User: What surface does this nanobody cover on its target, a STAS domain-containing protein from Gemmatimonadota?

Target: MSSIAVVEAPVPSLVAPFRLTSDHRLDFRRASLEALAAAAQAGEPAVSIDLTRTIELDASGLGVLVLLQKRARERGLRTRLVNPARAVREMLQLTRLDSLFELVTLE

Starting binder: QVQLVESGGGLVQPGGSLRLSCAASRSLLGAILVGWYRQAPGKERESVASHNAFDYTDYADSVKGRFTISRDNAKNTVYLQMNSLKPEDTAVYYCTTVYEGTKKPSWGQGTQVTVSS

Predicted complex (target, then binder):
Amino acid sequence: MSSIAVVEAPVPSLVAPFRLTSDHRLDFRRASLEALAAAAQAGEPAVSIDLTRTIELDASGLGVLVLLQKRARERGLRTRLVNPARAVREMLQLTRLDSLFELVTLE
Amino acid sequence: QVQLVESGGGLVQPGGSLRLSCAASRSLLGAILVGWYRQAPGKERESVASHNAFDYTDYADSVKGRFTISRDNAKNTVYLQMNSLKPEDTAVYYCTTVYEGTKKPSWGQGTQVTVSS
């Protein structure tokens, strides 16, 4: 059992849904902004979205992440995307948005 | 399956200006990215300017402050205003679009820009 080189992961501000698409857009938008407010109130340097279980992202879902980033920037917080899958990373590159986010891979 | 036709290139002296146009055969409202790339002889194609569906605009450092991308969605046309041109801006300029469904770029035929005394 491994315990010697365990990397402590920050607790994410929000766990993203399996499909971050138009069907979940409004609920995810609300949850994201609530998570931002909580992170800011707690003095956190970033709002963190756990994408570990997210396998699908469309333009609608990406729009929520962009909105979150804009709101976080206004409050001085970074936006951290944790464990983005290949499909998510490709979408960010195709739209040239990858530089707006802190992309983090955790174990 | 989108056709892109660039125009507006030409020969211009250093310090001059040109405005490139790119006519698209398909509505730009469906594009997740529009942009301009350039390729000088013997060099790799490089991104110059882009604008995505989220109103985010990106420029190469070498052109920032001198070039402006814009679009007219009613005319399905993307523009590149190029000011304060330098000899190192000499290249073939290509318009590009990306649509979500295809997730790969479409390219025009290119238009030559030459900046020389």

Model: It covers a largely hydrophobic, helical patch that includes target A59, L62, G63, V66, M91, L94, T95, L97 and L100, along with the charged loop residues D58 and R96. Numbering is sequential along each chain rather than by an antibody scheme, and both chains have a D58. All structures and outcomes here come from computational predictions of the interface, not from measurements.

User: What does D58R do in the binder's CDR2?

Model: Predicted binding is about the same. Binder D58 forms a salt bridge with target R96. Arginine puts a like charge beside R96 instead, but also hydrogen bonds to target S99, which may offset the loss. The starting sequence remains the working design.

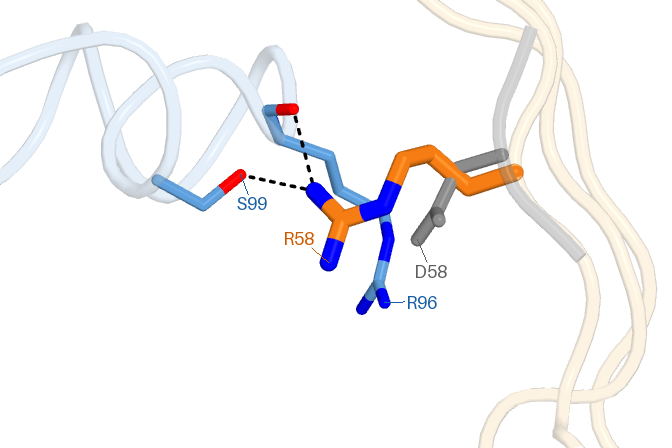
Binder D58R beside target R96 and S99, with the old side chain gray, the new one orange and target residues blue. Here and below, any dashes link polar atoms that lie close in one sampled model; the text counts only contacts that most of the models share.

User: What about K103N in CDR3?

Model: This variant is a poorer predicted binder and is set aside. Lysine only grazes target L94, and asparagine grazes M91 and L94. Elsewhere, binder E100 loses its hydrogen bond to the backbone of target A59, so the cost may be indirect, through how the loop sits.

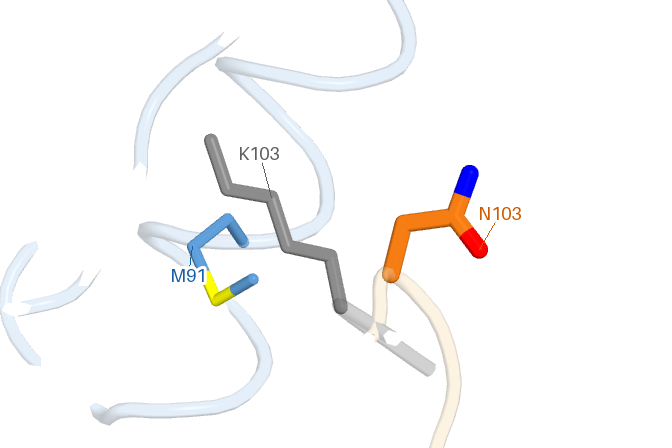
K103N near target M91, with the old binder laid onto the new pose.

User: And editing that glutamate itself, with E100L?

Model: Predicted binding is weaker, so E100 stays. This CDR3 glutamate rests against target D58, A59 and M91 and hydrogen bonds to the A59 backbone. A leucine side chain cannot make that bond, a plausible cause, although the variant's placement is too uncertain to describe new contacts.

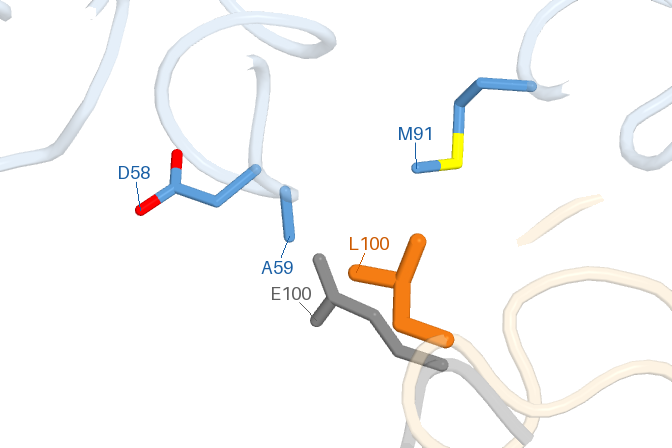
E100L with target D58, A59 and M91.

User: How does E100G compare with the working design?

Model: It is a poorer predicted binder and is dropped. Glycine has no consistent contact with the target, and binder F54 loses its packing against target A59. Binder K103 gains contact with target M91, apparently too little to replace what glutamate supplies.

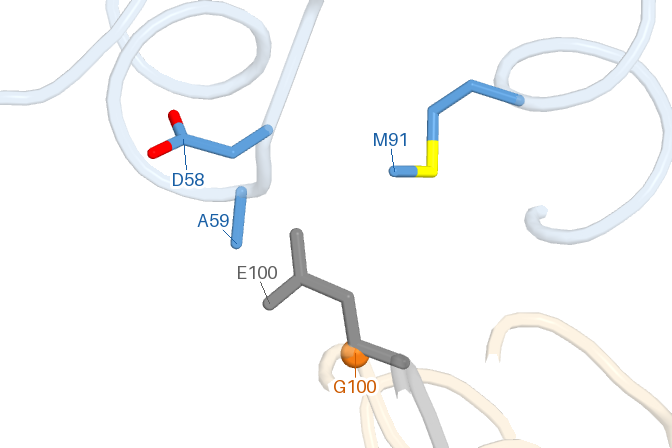
E100G with target D58, A59 and M91.

User: What happens with V98I, also in CDR3?

Model: Predicted binding is stronger, and V98I enters the working design. Both valine and isoleucine lie against target L94. Isoleucine keeps valine's branching next to the backbone and adds one carbon, so it probably fills the same hydrophobic contact more snugly.

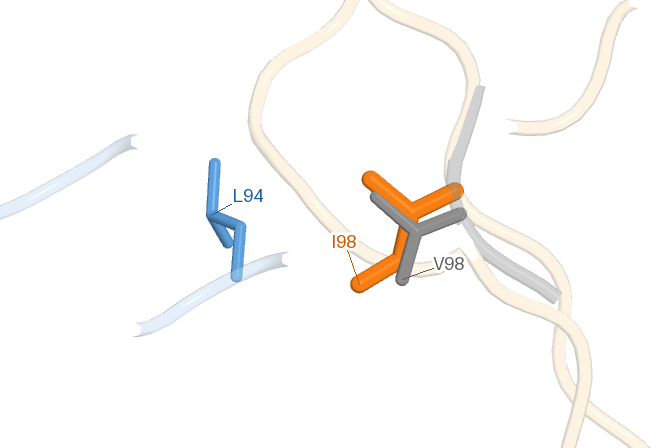
V98I beside target L94.

User: How does S50A in CDR2 fare?

Model: Predicted binding is far weaker, and serine is retained. In the current working design, S50 only brushes target R96, whereas alanine packs against it. However, binder L33 loses its packing with target R96, binder N52 with target T95, and binder Y56 with target V66. The polar hydroxyl may help maintain an arrangement that matters more than the new contact.

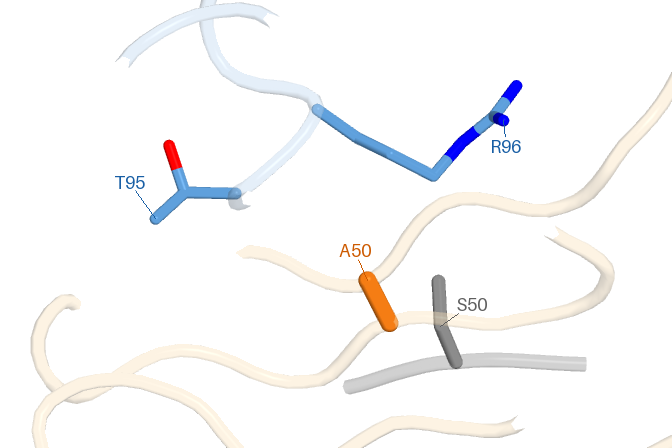
S50A with target T95 and R96.

User: What about F54S in the same loop?

Model: The variant is a far poorer predicted binder, so F54 stays. Its ring lies across target L62, G63, V66, T95 and L97, where the glycine's lack of a side chain probably leaves room for it. Small, polar serine would leave that surface uncovered. This is an inference, since the variant has no reliable modelled position.

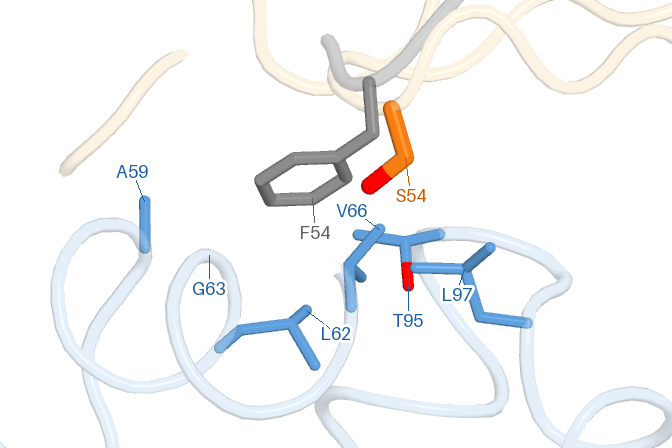
F54S laid onto the earlier design's pose, with target A59, L62, G63, V66, T95 and L97.

User: What does P105R do in CDR3?

Model: It makes a better predicted binder, and the working design now carries V98I and P105R. Neither proline nor arginine touches the target consistently, so direct contacts do not explain the gain. Removing proline's backbone constraint might let the loop settle differently.

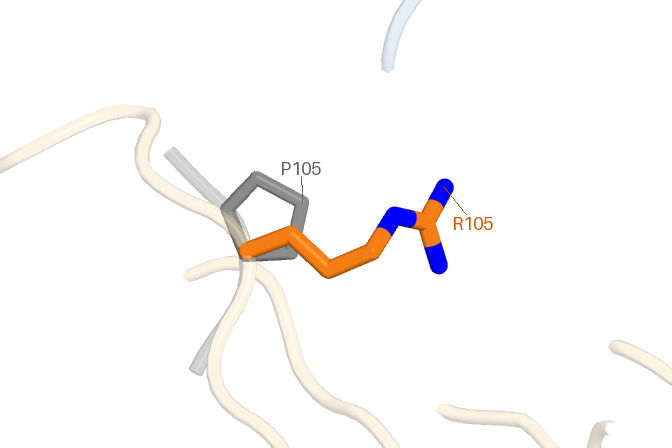
P105R, with no target residue close enough to be drawn.

User: And Y56I in CDR2?

Model: Predicted binding is weaker, and tyrosine is kept. Y56 packs against target V66, K70, L97 and L100, while isoleucine only skims V66, L97 and L100. The hydrogen bond from binder S50 to target R96, present in this working design, also disappears, though binder L33 gains contact with target T95. The shorter side chain seems to lack the ring's reach.

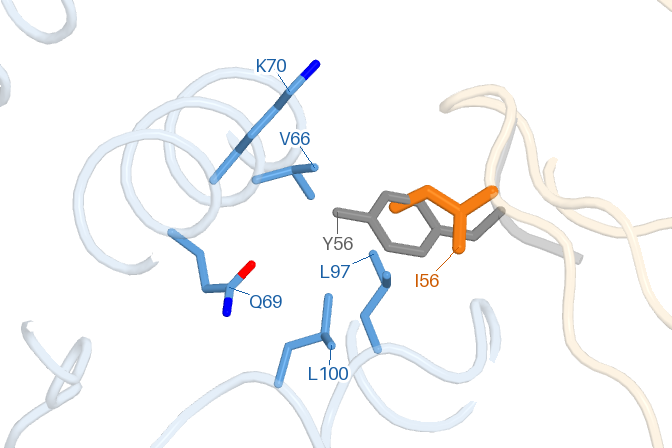
Y56I with target V66, Q69, K70, L97 and L100.

User: Returning to CDR3, what does I98M give?

Model: A far poorer predicted binder, so I98 stays. Methionine reaches target M91 as well as L94. Binder L33 gains contact with target T95, and binder R105 hydrogen bonds to the target L94 backbone while approaching the like charge of R96. Meanwhile, binder S50 loses its bond to target R96, and binder N52 and K103 lose their packing against target T95 and L94, respectively. The longer, flexible chain appears to gain contacts by disturbing its neighbours.

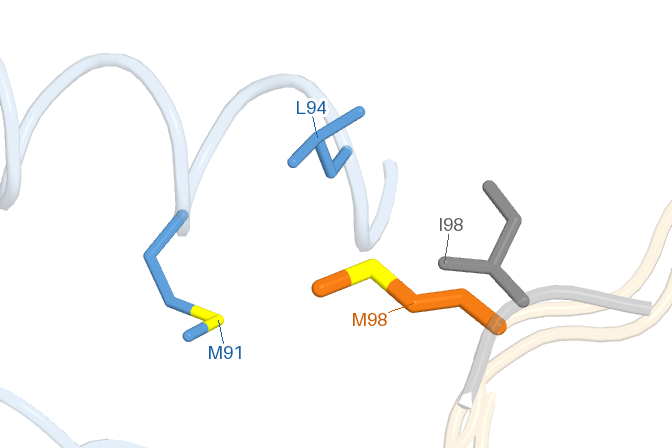
I98M beside target M91 and L94.

User: What about S50Q in CDR2?

Model: Predicted binding is essentially unchanged, and the working design keeps serine. Glutamine trades the hydrogen bond to target R96 for packing against it, and binder K103 picks up target M91. Alanine also packs against R96 yet fares much worse, which suggests that polarity here matters more than that particular bond.

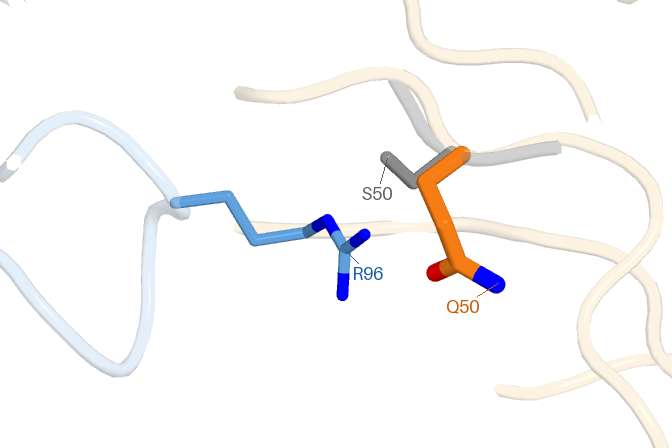
S50Q beside target R96.

User: How does G101S in CDR3 turn out?

Model: Predicted binding is stronger, so G101S joins V98I and P105R in the working design. Neither residue makes lasting contact with the target, although binder K103 now packs against target M91. That contact also appears with S50Q without any benefit, so it is an incomplete explanation. Serine may steady a loop that glycine leaves flexible.

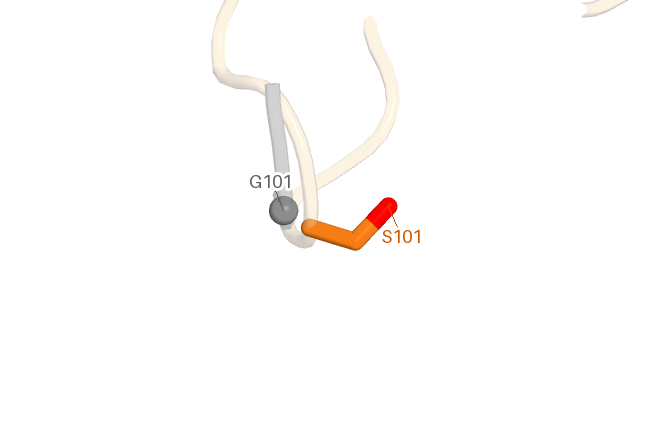
G101S, with no target residue near enough to be shown.

User: And K103W, further along the loop?

Model: This variant is a poorer predicted binder and is not carried forward. Lysine lies along target M91 and L94, whereas tryptophan contacts M91 and T95. Binder L33 gains target T95, but binder I32 and N52 lose their packing against target L94 and T95, respectively, and binder S50 loses its bond to target R96. The bulky ring may push the surrounding interface out of position.

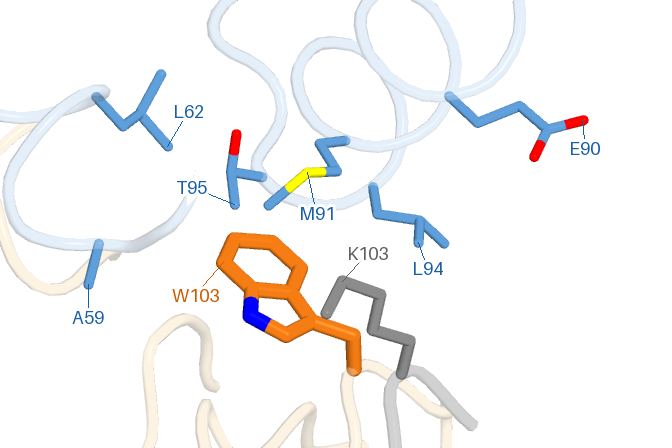
K103W with target A59, L62, E90, M91, L94 and T95.

User: What does E100Y do?

Model: Predicted binding is far weaker, and glutamate stays. In the working design, E100 packs against target A59 and hydrogen bonds to its backbone, despite the nearby negative charge of target D58. The tyrosine variant cannot be placed with confidence. Together with leucine and glycine, it suggests that this site favors a carboxylate able to accept the backbone hydrogen bond.

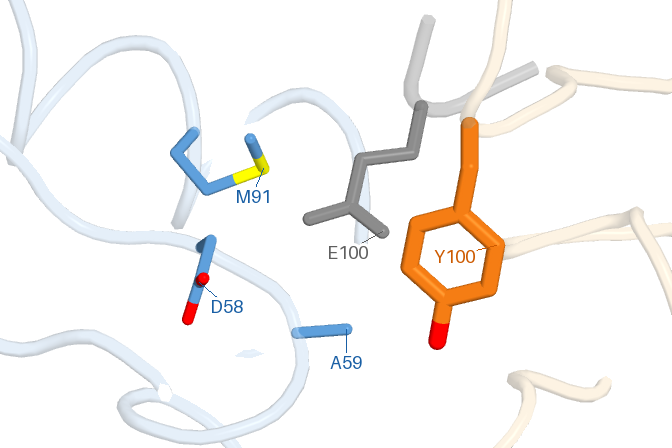
E100Y with target D58, A59 and M91.

User: What about D58N in the binder's CDR2?

Model: Predicted binding holds about level, so the edit is not adopted. The salt bridge with target R96 gives way to packing. Binder S47 gains a hydrogen bond to that arginine and binder L33 gains contact with target T95, which may compensate.

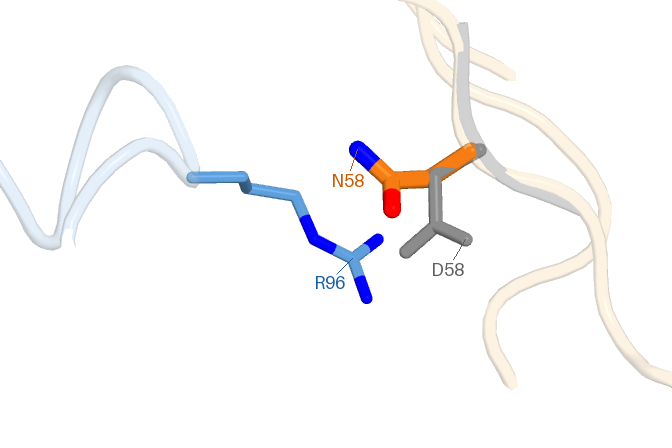
Binder D58N beside target R96.

User: And D58Q at the same position?

Model: There is no real change in predicted binding, and aspartate remains. Glutamine gives up the salt bridge but packs against target R96 and hydrogen bonds to its backbone. Binder Y37 and S47 also gain hydrogen bonds to R96, and binder S50 packs against it. This arginine seems to accept several arrangements of polar partners.

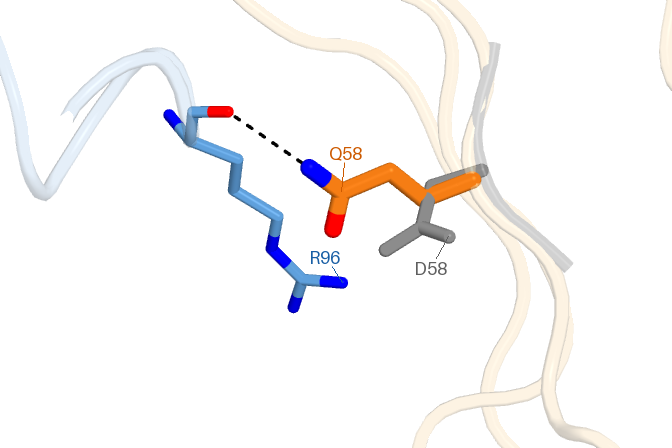
Binder D58Q beside target R96.

User: Which design comes out best overall?

Model: The working design with V98I, G101S and P105R, which is a far better predicted binder than the start and has a confidently modelled interface.

Final binder: QVQLVESGGGLVQPGGSLRLSCAASRSLLGAILVGWYRQAPGKERESVASHNAFDYTDYADSVKGRFTISRDNAKNTVYLQMNSLKPEDTAVYYCTTIYESTKKRSWGQGTQVTVSS

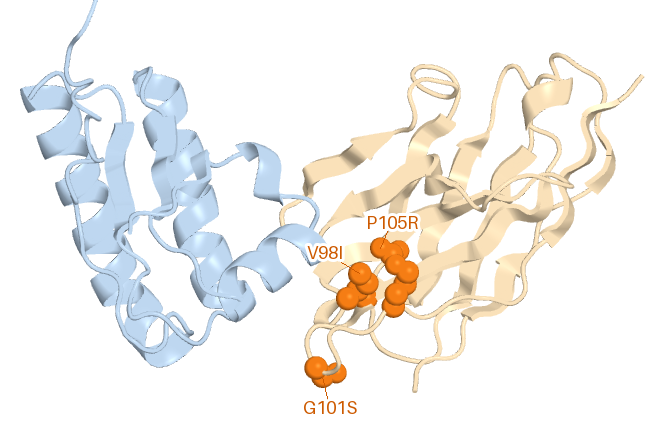
The whole final complex, with the target pale blue, the binder pale orange and the side chains that differ from the start as orange spheres.

User: What does this target want from a binder?

Model: The predictions favor aromatic side chains at binder positions 54 and 56, covering the hydrophobic surface around target V66 and L97. They favor glutamate at binder 100, bonding to the target A59 backbone, and isoleucine at binder 98 against target L94. At binder 103, lysine does better than asparagine or tryptophan beside target M91 and L94. Binder I32, L33 and N52 also contact the target stretch from M91 to R96, but no variant tests them.

Around target R96, the predictions favor a polar residue at binder 50, either serine or glutamine, while the salt bridge from binder 58 is replaceable. They also favor binder S101 and R105, possibly through the shape of CDR3.

The edits to avoid are those that shrink the CDR2 aromatics, remove the glutamate at binder 100, put alanine at 50, or place methionine at 98 or tryptophan at 103. In these models, a new contact at the edited position can come with losses elsewhere, so each edit needs judging across the whole interface.